Substitutions in a minibinder against CoA pyrophosphatase

The target is CoA pyrophosphatase from an Acidobacteriota bacterium.

Target sequence: MQMREHIHRTLSNLEPRTLTQGFTRQAAVLIPVFEWKRGYHFLLTRRTDEVETHKGQISFPGGMQEEGEDLVRTALRETYEEVGIAEDRVEILGRFHDYVSITECRVTPFAAFLHAPFSLRPQEREVAEILRVPFETFLDPERLRTGRMTWAQRSVKVYYYSFGAHEIWGLTARIIKEFIDTLKLRSPQPGTP

Starting binder sequence: DRREELAERLNALLREFHRILREGTEEERREYLRFLEEEVRRIFRELRYPSGHLYIVLSFIRAGAKINVKFEKDGVVITANGNTLSIRLEPQ

A model of the two together, with the target as the first chain:
């Protein structure tokens, strides 16, 4: 089964967690999936800050919802603005779970497939680098470290994935981990169920 | 010890920032924020924390939150308005 069809079917059968309170702002992102060099990849961005930084945060393309805008429109608009991919190359495969950041922002991801050919152009004020990250990165236990964050007597696991010199962590890593788990993707290592 | 020294320094800088937020001009606030963020980055580099821990602290600073920071061997503890946040790496 091709990855595009697998994602579409999986999300069609999913009952996504939808959050209606506990946030003050709303954002939407794409989970952009594409085939490149005989493998499936996520398209991620390394974001700039207005203040010079040694390393920027790695995140899905996306941004804040504008007034009167559907969340899927937010994700598509911000992705075009940030990485330059035309909307006619983007196929929305389904909505994933809602997440809330520590800054009380609800983030709604939409899984999307990017159809070649497409062009990428980083918006230099917001995006320092566009990353093509193989799915295998998130299946390799040697690339994963875990931590714990506590807030208001709640405790949650934090994931840190290494990819070259980059660290994919926080909400982005959590979304990817849950997405990969939901798709039931597996490492091809001996002894793995 | 060194973690305590760095925490004392950072907390002093944070107190001055909050004075500037109350009493300063917009230009003074921007200038001090740039300085403060650079100092936080230097401290976190010296303590060798993951970049994720750094960005959590910077997010509180950029929001103008009044915070106190404690450094521990494997993590950072932030206190804001009686609430406590900690983030740590677990042993492998």
């Amino acid at each position: 089964m091709q990855m595009r069809e697998h994602i579409h079917r999986t999300l069609s059968n999913l009952e996504p967690r939808t959050l209606t309170q506990g946030f003050t702002r709303q954002a939407a992102v794409l989970i952009p999936v594409f085939e490149w060099k005989r493998g499936y990849h996520f398209l991620l961005t390394r974001r700039t800050d207005e203040v010079e930084t040694h390393k920027g945060q790695i995140s899905f393309p996306g941004g804040m919802q504008e007034e009167g805008e559907d969340l899927v429109r937010t994700a598509l608009r911000e992705t075009y603005e940030e990485v330059g991919i035309a909307e006619d190359r983007v196929e929305i495969l389904g909505r994933f779970h809602d997440y809330v950041s520590i800054t009380e922002c609800r983030v709604t991801p939409f899984a999307a497939f990017l159809h070649a050919p497409f062009s990428l152009r980083p918006q230099e004020r917001e995006v320092a680098e566009i990353l093509r990250v193989p799915f295998e990165t998130f299946l390799d236990p040697e690339r994963l470290r875990t931590g714990r964050m506590t807030w208001a007597q709640r405790s949650v696991k934090v994931y840190y994935y290494s990819f070259g010199a980059h660290e994919i962590w926080g909400l982005t890593a959590r979304i990817i981990k849950e997405f990969i788990d939901t798709l039931k993707l597996r490492s091809p290592q001996p002894g793995t169920p | 010890d060194r973690r305590e020294e760095l925490a004392e320094r950072l907390n002093a800088l944070l107190r001055e920032f909050h004075r500037i937020l109350r009493e300063g001009t917009e230009e003074e606030r921007r200038e001090y924020l740039r300085f403060l963020e650079e100092e936080v980055r230097r401290i976190f580099r010296e303590l060798r924390y993951p970049s994720g821990h750094l960005y959590i602290v910077l997010s509180f600073i950029r929001a103008g939150a009044k915070i106190n920071v404690k450094f521990e061997k494997d993590g950072v503890v932030i206190t804001a308005n009686g609430n406590t946040l900690s983030i740590r790496l677990e042993p492998q």

Every structure and binding outcome here comes from computation, not from measurement.

Problem 1. The first step changes L to D at position 85, where the leucine in the binder's third strand rests against target M149 and W151. Does this make a better or a worse binder?

Solution. A far worse one, by prediction. The model finds no reliable pose, probably because a charged carboxylate suits this nonpolar patch poorly. The starting design stays.

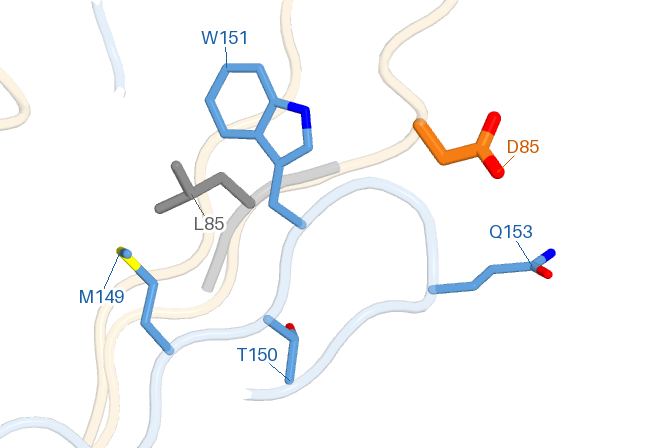
L to D at position 85, overlaid on the earlier pose, with the old side chain gray, the new one orange, and target M149, T150, W151 and Q153 blue. In every panel, a dashed line is a polar contact in that particular model; the text goes by what most predictions agree on, which may be fewer bonds.

Problem 2. Take T to I at position 84, I to L at 87 and Q to M at 92. Binder I87 packs against target M149, while T84 grazes target residues 150 to 152 and Q92 grazes target R145. Does the modelled complex tighten or loosen?

Solution. It loosens, and the variant is dropped. The new residues keep the same contacts, but binder S86 loses its side-chain hydrogen bond to target T150. That may contribute, though no single substitution can be blamed.

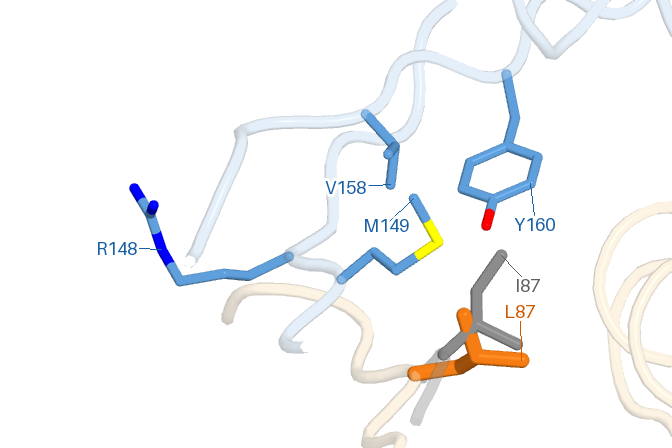
I to L at position 87, near target M149 and V158.

Problem 3. Next come Y to Q at position 55, F to W at 60 and E to Q at 90. In the binder's third helix, Y55 hydrogen-bonds to target T53 and K55 and leans on W169, while F60 meets target W151. Binder loop residue E90 contacts target T146 and G147 and forms a salt bridge with R148. Do these substitutions hurt binding?

Solution. Yes, predicted binding suffers badly, and they are discarded. No dependable pose emerges, perhaps because several anchoring points change together.

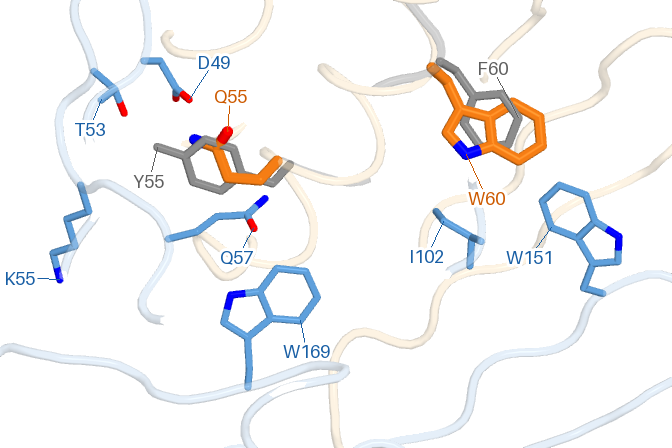
Y to Q at position 55 and F to W at 60, overlaid on the earlier pose near target T53, K55, W151 and W169.

Problem 4. Consider L to D at position 89, a third-strand residue lying against target R145 and Y160. Which binds more strongly, the variant or the best design so far?

Solution. The best design so far, by a wide predicted margin. The variant cannot be placed with confidence, suggesting that nonpolar packing matters more here than a possible charge pair with the arginine.

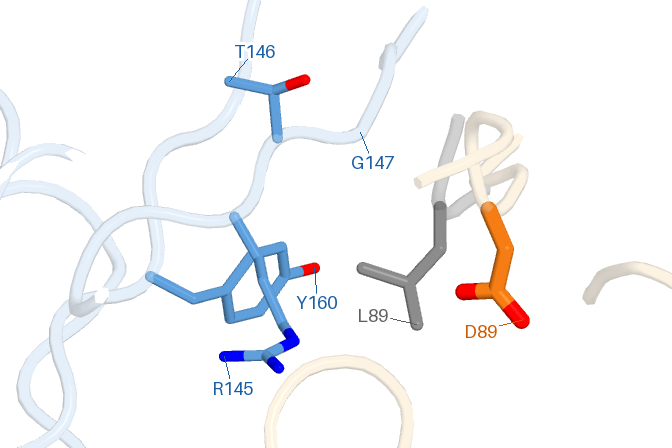
L to D at position 89, near target R145 and Y160.

Problem 5. This step changes F to Y at position 17, R to L at 62 and E to D at 90. Binder F17 has no steady target contact, R62 brushes target V51, and E90 engages target T146, G147 and R148. Could this boost binding?

Solution. Yes, predicted binding improves, and all three are carried forward. Binder Y17 stays off the interface, L62 packs against target E52, and D90 keeps the hydrogen bonds to target T146 without the salt bridge. That bridge therefore seems dispensable, although the source of the gain is not isolated.

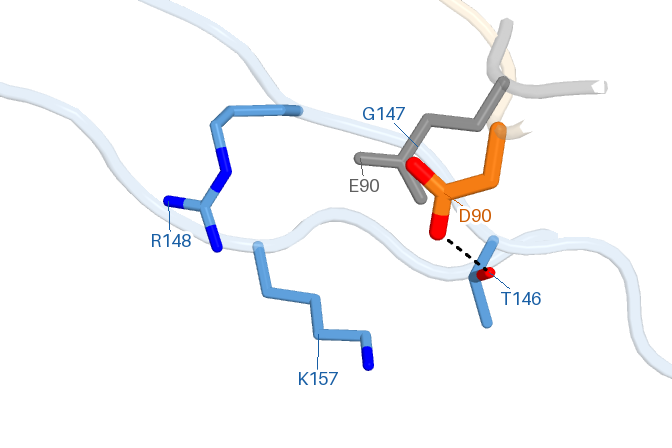
E to D at position 90, near target T146, G147 and R148.

Problem 6. The substitution is I to L at position 56, where the binder's third helix presses on target W169. Would it strengthen the grip?

Solution. Yes, the modelled grip strengthens, and L56 is kept. It only skims target I102, M149 and W169, and binder Y55 loses its packing against W169, so the contacts do not explain the gain.

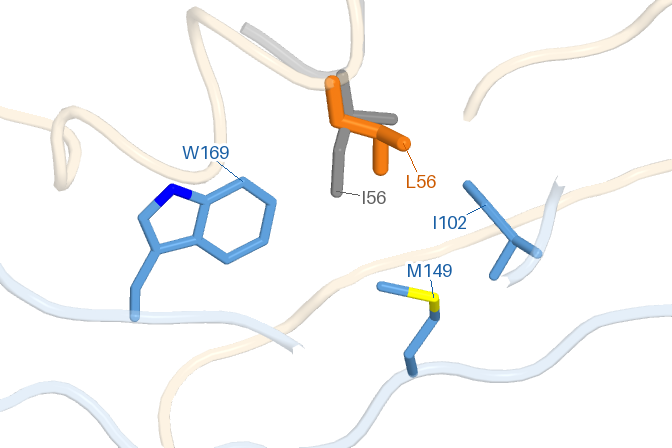
I to L at position 56, near target I102, M149 and W169.

Problem 7. Take E to P at position 37, L to R at 56 and L to R at 85. Binder E37, in the second helix, forms a salt bridge with target K55. Binder L56 skims target I102, M149 and W169, and L85 rests on target M149 and W151. Is the resulting binder better or worse?

Solution. Far worse in the prediction, so it is dropped. It adopts a different pose, with P37 against target D70 and both arginines pairing with target E91 while close to the like charge of R4. Charges probably spoil the original nonpolar face, and proline may disturb its helix.

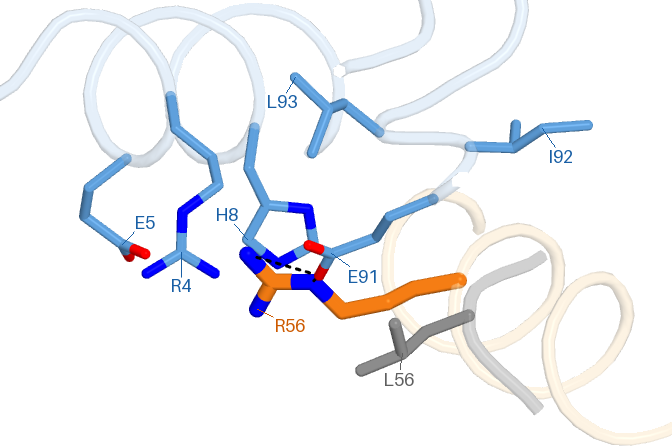
L to R at position 56, with the earlier binder overlaid on the variant's pose near target R4, E5, H8 and E91.

Problem 8. Now come G to P at position 52, Y to D at 55 and I to A at 87. The backbone of binder G52 hydrogen-bonds to target E167, Y55 lies along target K55, G56 and Q57, and I87 meets target M149. Does the modelled complex tighten or loosen?

Solution. It loosens greatly, and nothing is kept. Binder P52 packs against target Y160, E167 and W169, while D55 and A87 make only glancing contacts. Binder positions 51 and 52 lose their hydrogen bonds to target E167, and P50 leaves target Y160. Proline lacks a backbone NH, which may explain part of the damage.

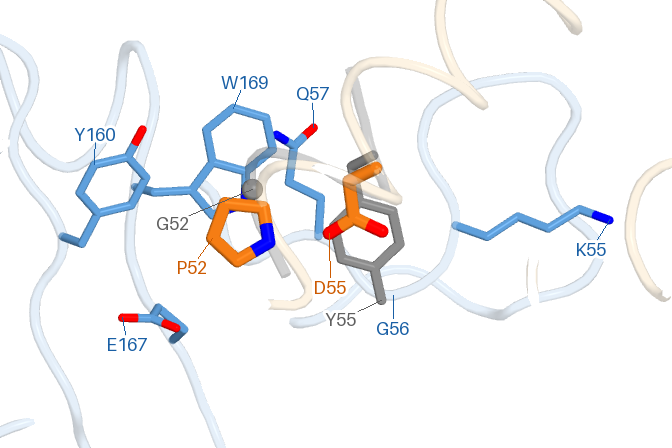
Y to D at position 55 and G to P at 52, near target Q57, Y160, E167 and W169.

Problem 9. This step makes I to A at position 87 alone, trimming a side chain that sits against target M149. Does it hurt binding?

Solution. No, it is predicted to be essentially neutral, and the best design so far retains I87. Alanine only brushes target R148 and M149, so bulk here seems optional, and this substitution alone does not account for step 8.

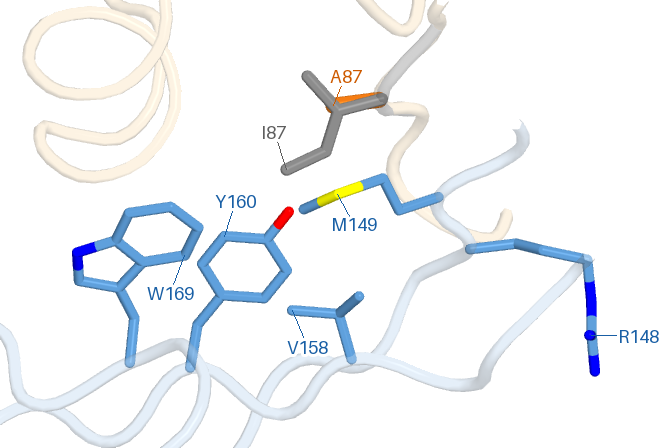
I to A at position 87, near target R148 and M149.

Problem 10. Combine Y to D at position 55, S to K at 86 and I to A at 87. Binder Y55 covers target residues 55 to 57, S86 hydrogen-bonds to target T150 through backbone and side chain, and I87 meets target M149. Does the variant or the best design so far bind more strongly?

Solution. The best design so far is predicted to, and it stays. Binder D55 touches target Q57 and hydrogen-bonds to W169, K86 keeps only the backbone bond, and A87 makes faint contact. Since A87 alone is neutral, the loss likely involves position 55, 86 or both.

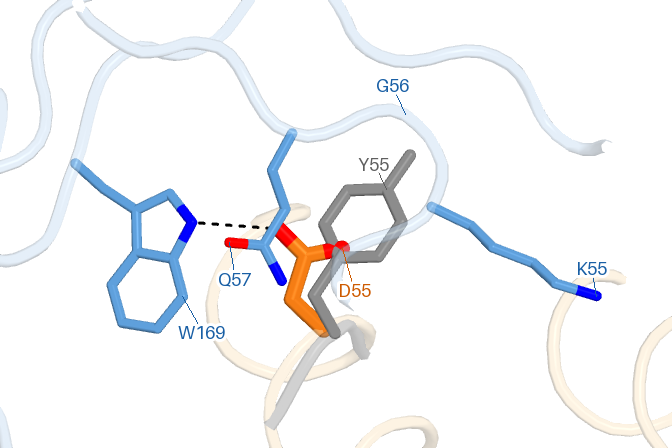
Y to D at position 55, near target Q57 and W169.

Problem 11. Try G to W at position 52, L to N at 85 and I to R at 87. Binder G52 bonds to target E167, L85 and I87 share target M149, and L85 also meets target W151. Could this boost binding?

Solution. No, predicted binding falls sharply, and the variant is set aside without a trustworthy pose. Crowding at position 52 and polar groups against the methionine are both plausible causes.

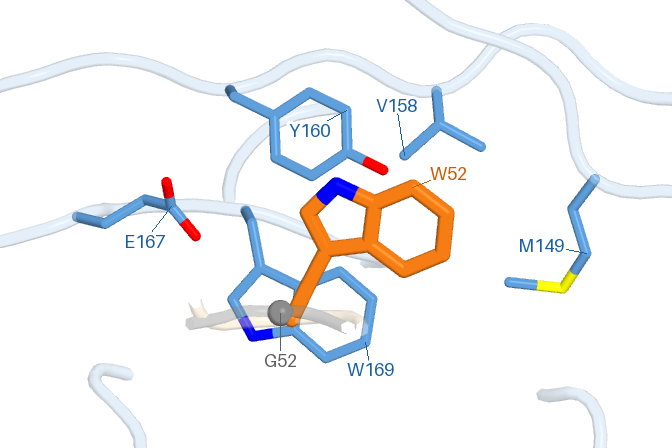
G to W at position 52, overlaid on the earlier pose near target Y160, E167 and W169.

Problem 12. Take I to L at position 87, R to D at 88 and D to Q at 90. Binder I87 touches target M149, while R88 and D90 pair backbone to backbone with target R148 and T146, respectively. Would the grip strengthen?

Solution. No, the computed grip weakens greatly, and all three are dropped. No convincing pose remains. The strand pairing may be disrupted, but the responsible substitution is unclear.

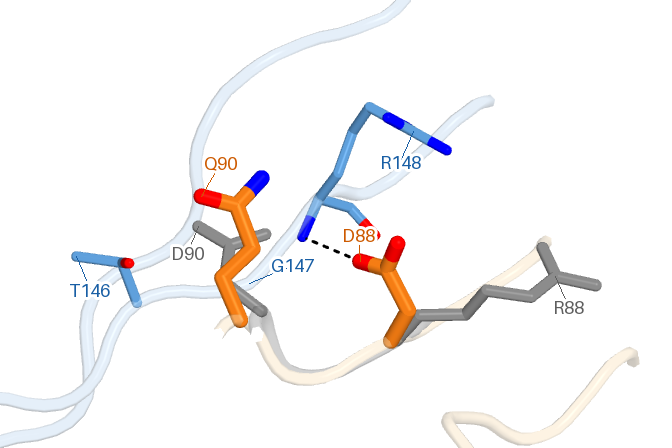
D to Q at position 90 and R to D at 88, near target T146, G147 and R148.

Problem 13. Consider H to Q at position 18, S to K at 51 and Y to L at 55. Binder H18 has no lasting target contact, S51 hydrogen-bonds to target E167 through backbone and side chain, and Y55 covers target residues 55 to 57. Is this a better or a worse binder?

Solution. Neither; it is predicted to be comparable and is not adopted. Binder Q18 stays off the interface, K51 keeps the backbone bond and lies against target E167, and L55 meets target Q57. Neither the serine hydroxyl nor the tyrosine ring seems essential, though opposing effects could cancel.

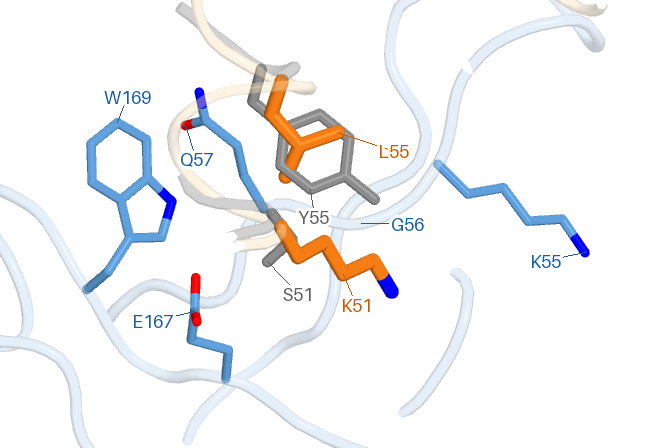
Y to L at position 55 and S to K at 51, near target Q57 and E167.

Problem 14. This step changes T to S at position 25, S to Q at 51 and F to L at 71. Of these binder residues, only S51 steadily contacts the target, at E167. Does the modelled complex tighten or loosen?

Solution. It tightens, and all three are kept. Binder Q51 retains the backbone bond to target E167, packs against it, and hydrogen-bonds to the backbone of target A165. Binder I87 gains packing against target V158 and W169. Glutamine's longer reach may help, but S25 and L71, still off the interface, could act indirectly.

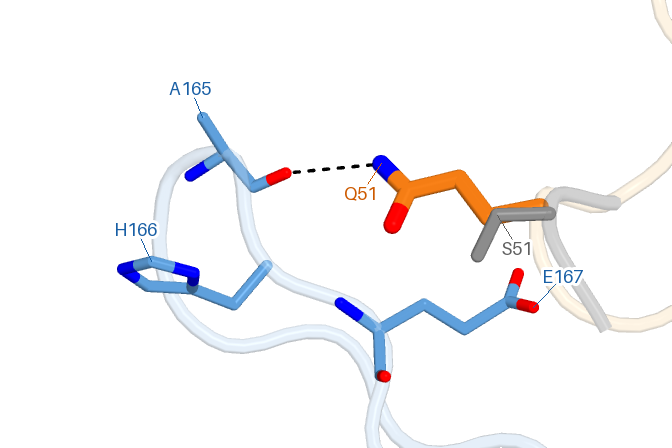
S to Q at position 51, near target A165, H166 and E167.

Problem 15. The substitution is T to F at position 84, a third-strand residue that only grazes target T150, W151 and A152. Does it hurt binding?

Solution. Yes, predicted binding suffers greatly, so T84 stays. Phenylalanine makes the same faint contacts. Binder Q51 loses its bond to target A165, I87 leaves target V158, and Y55 trades target Q57 for W169. The bulky ring may shift how the binder sits.

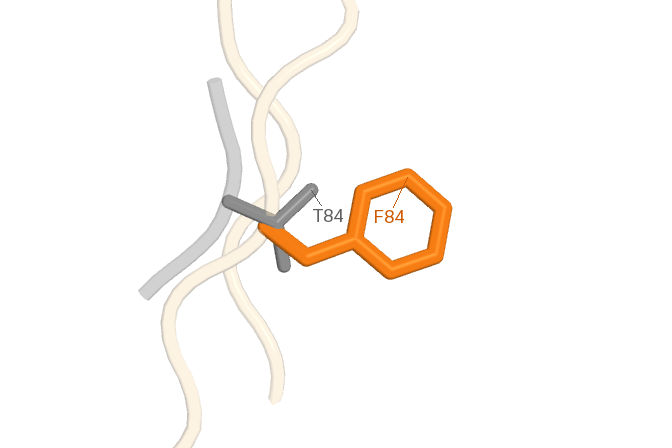
T to F at position 84, with no target residue near enough to draw.

The best design overall comes from step 14 and is predicted to bind far better than the start, with a confidently modelled interface. Its new residues are Y17, S25, Q51, L56, L62, L71 and D90.

Final binder sequence: DRREELAERLNALLREYHRILREGSEEERREYLRFLEEEVRRIFRELRYPQGHLYLVLSFILAGAKINVKLEKDGVVITANGNTLSIRLDPQ

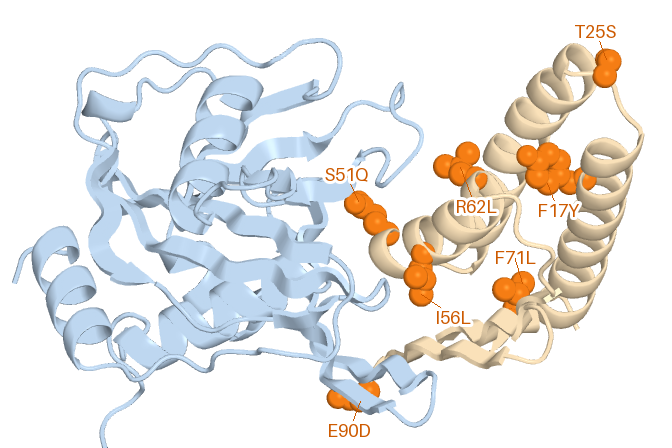
The final complex, with the target pale blue, the binder pale orange, and side chains that differ from the start as orange spheres.

The predictions favor a binder whose positions 86, 88 and 90 pair with the backbone of target T150, R148 and T146. Alongside that pairing, they favor nonpolar side chains, with binder L85 against target M149 and W151, and binder L89 against target Y160. Aspartate serves at position 90 without a salt bridge, and position 87 accepts isoleucine or alanine.

Around the binder's third helix, they favor P50 and H53 against target Y160, glycine at 52 with its backbone bonded to target E167, and a polar residue such as glutamine at 51. Leucine is preferred over isoleucine at 56, and a sizeable uncharged side chain appears to suit 55.

The clearest things to avoid are aspartate at binder positions 85 and 89 and phenylalanine at 84. Proline or tryptophan at 52, aspartate at 55, leucine at 87 and glutamine at 90 also look unfavorable, though that evidence comes only from combined substitutions.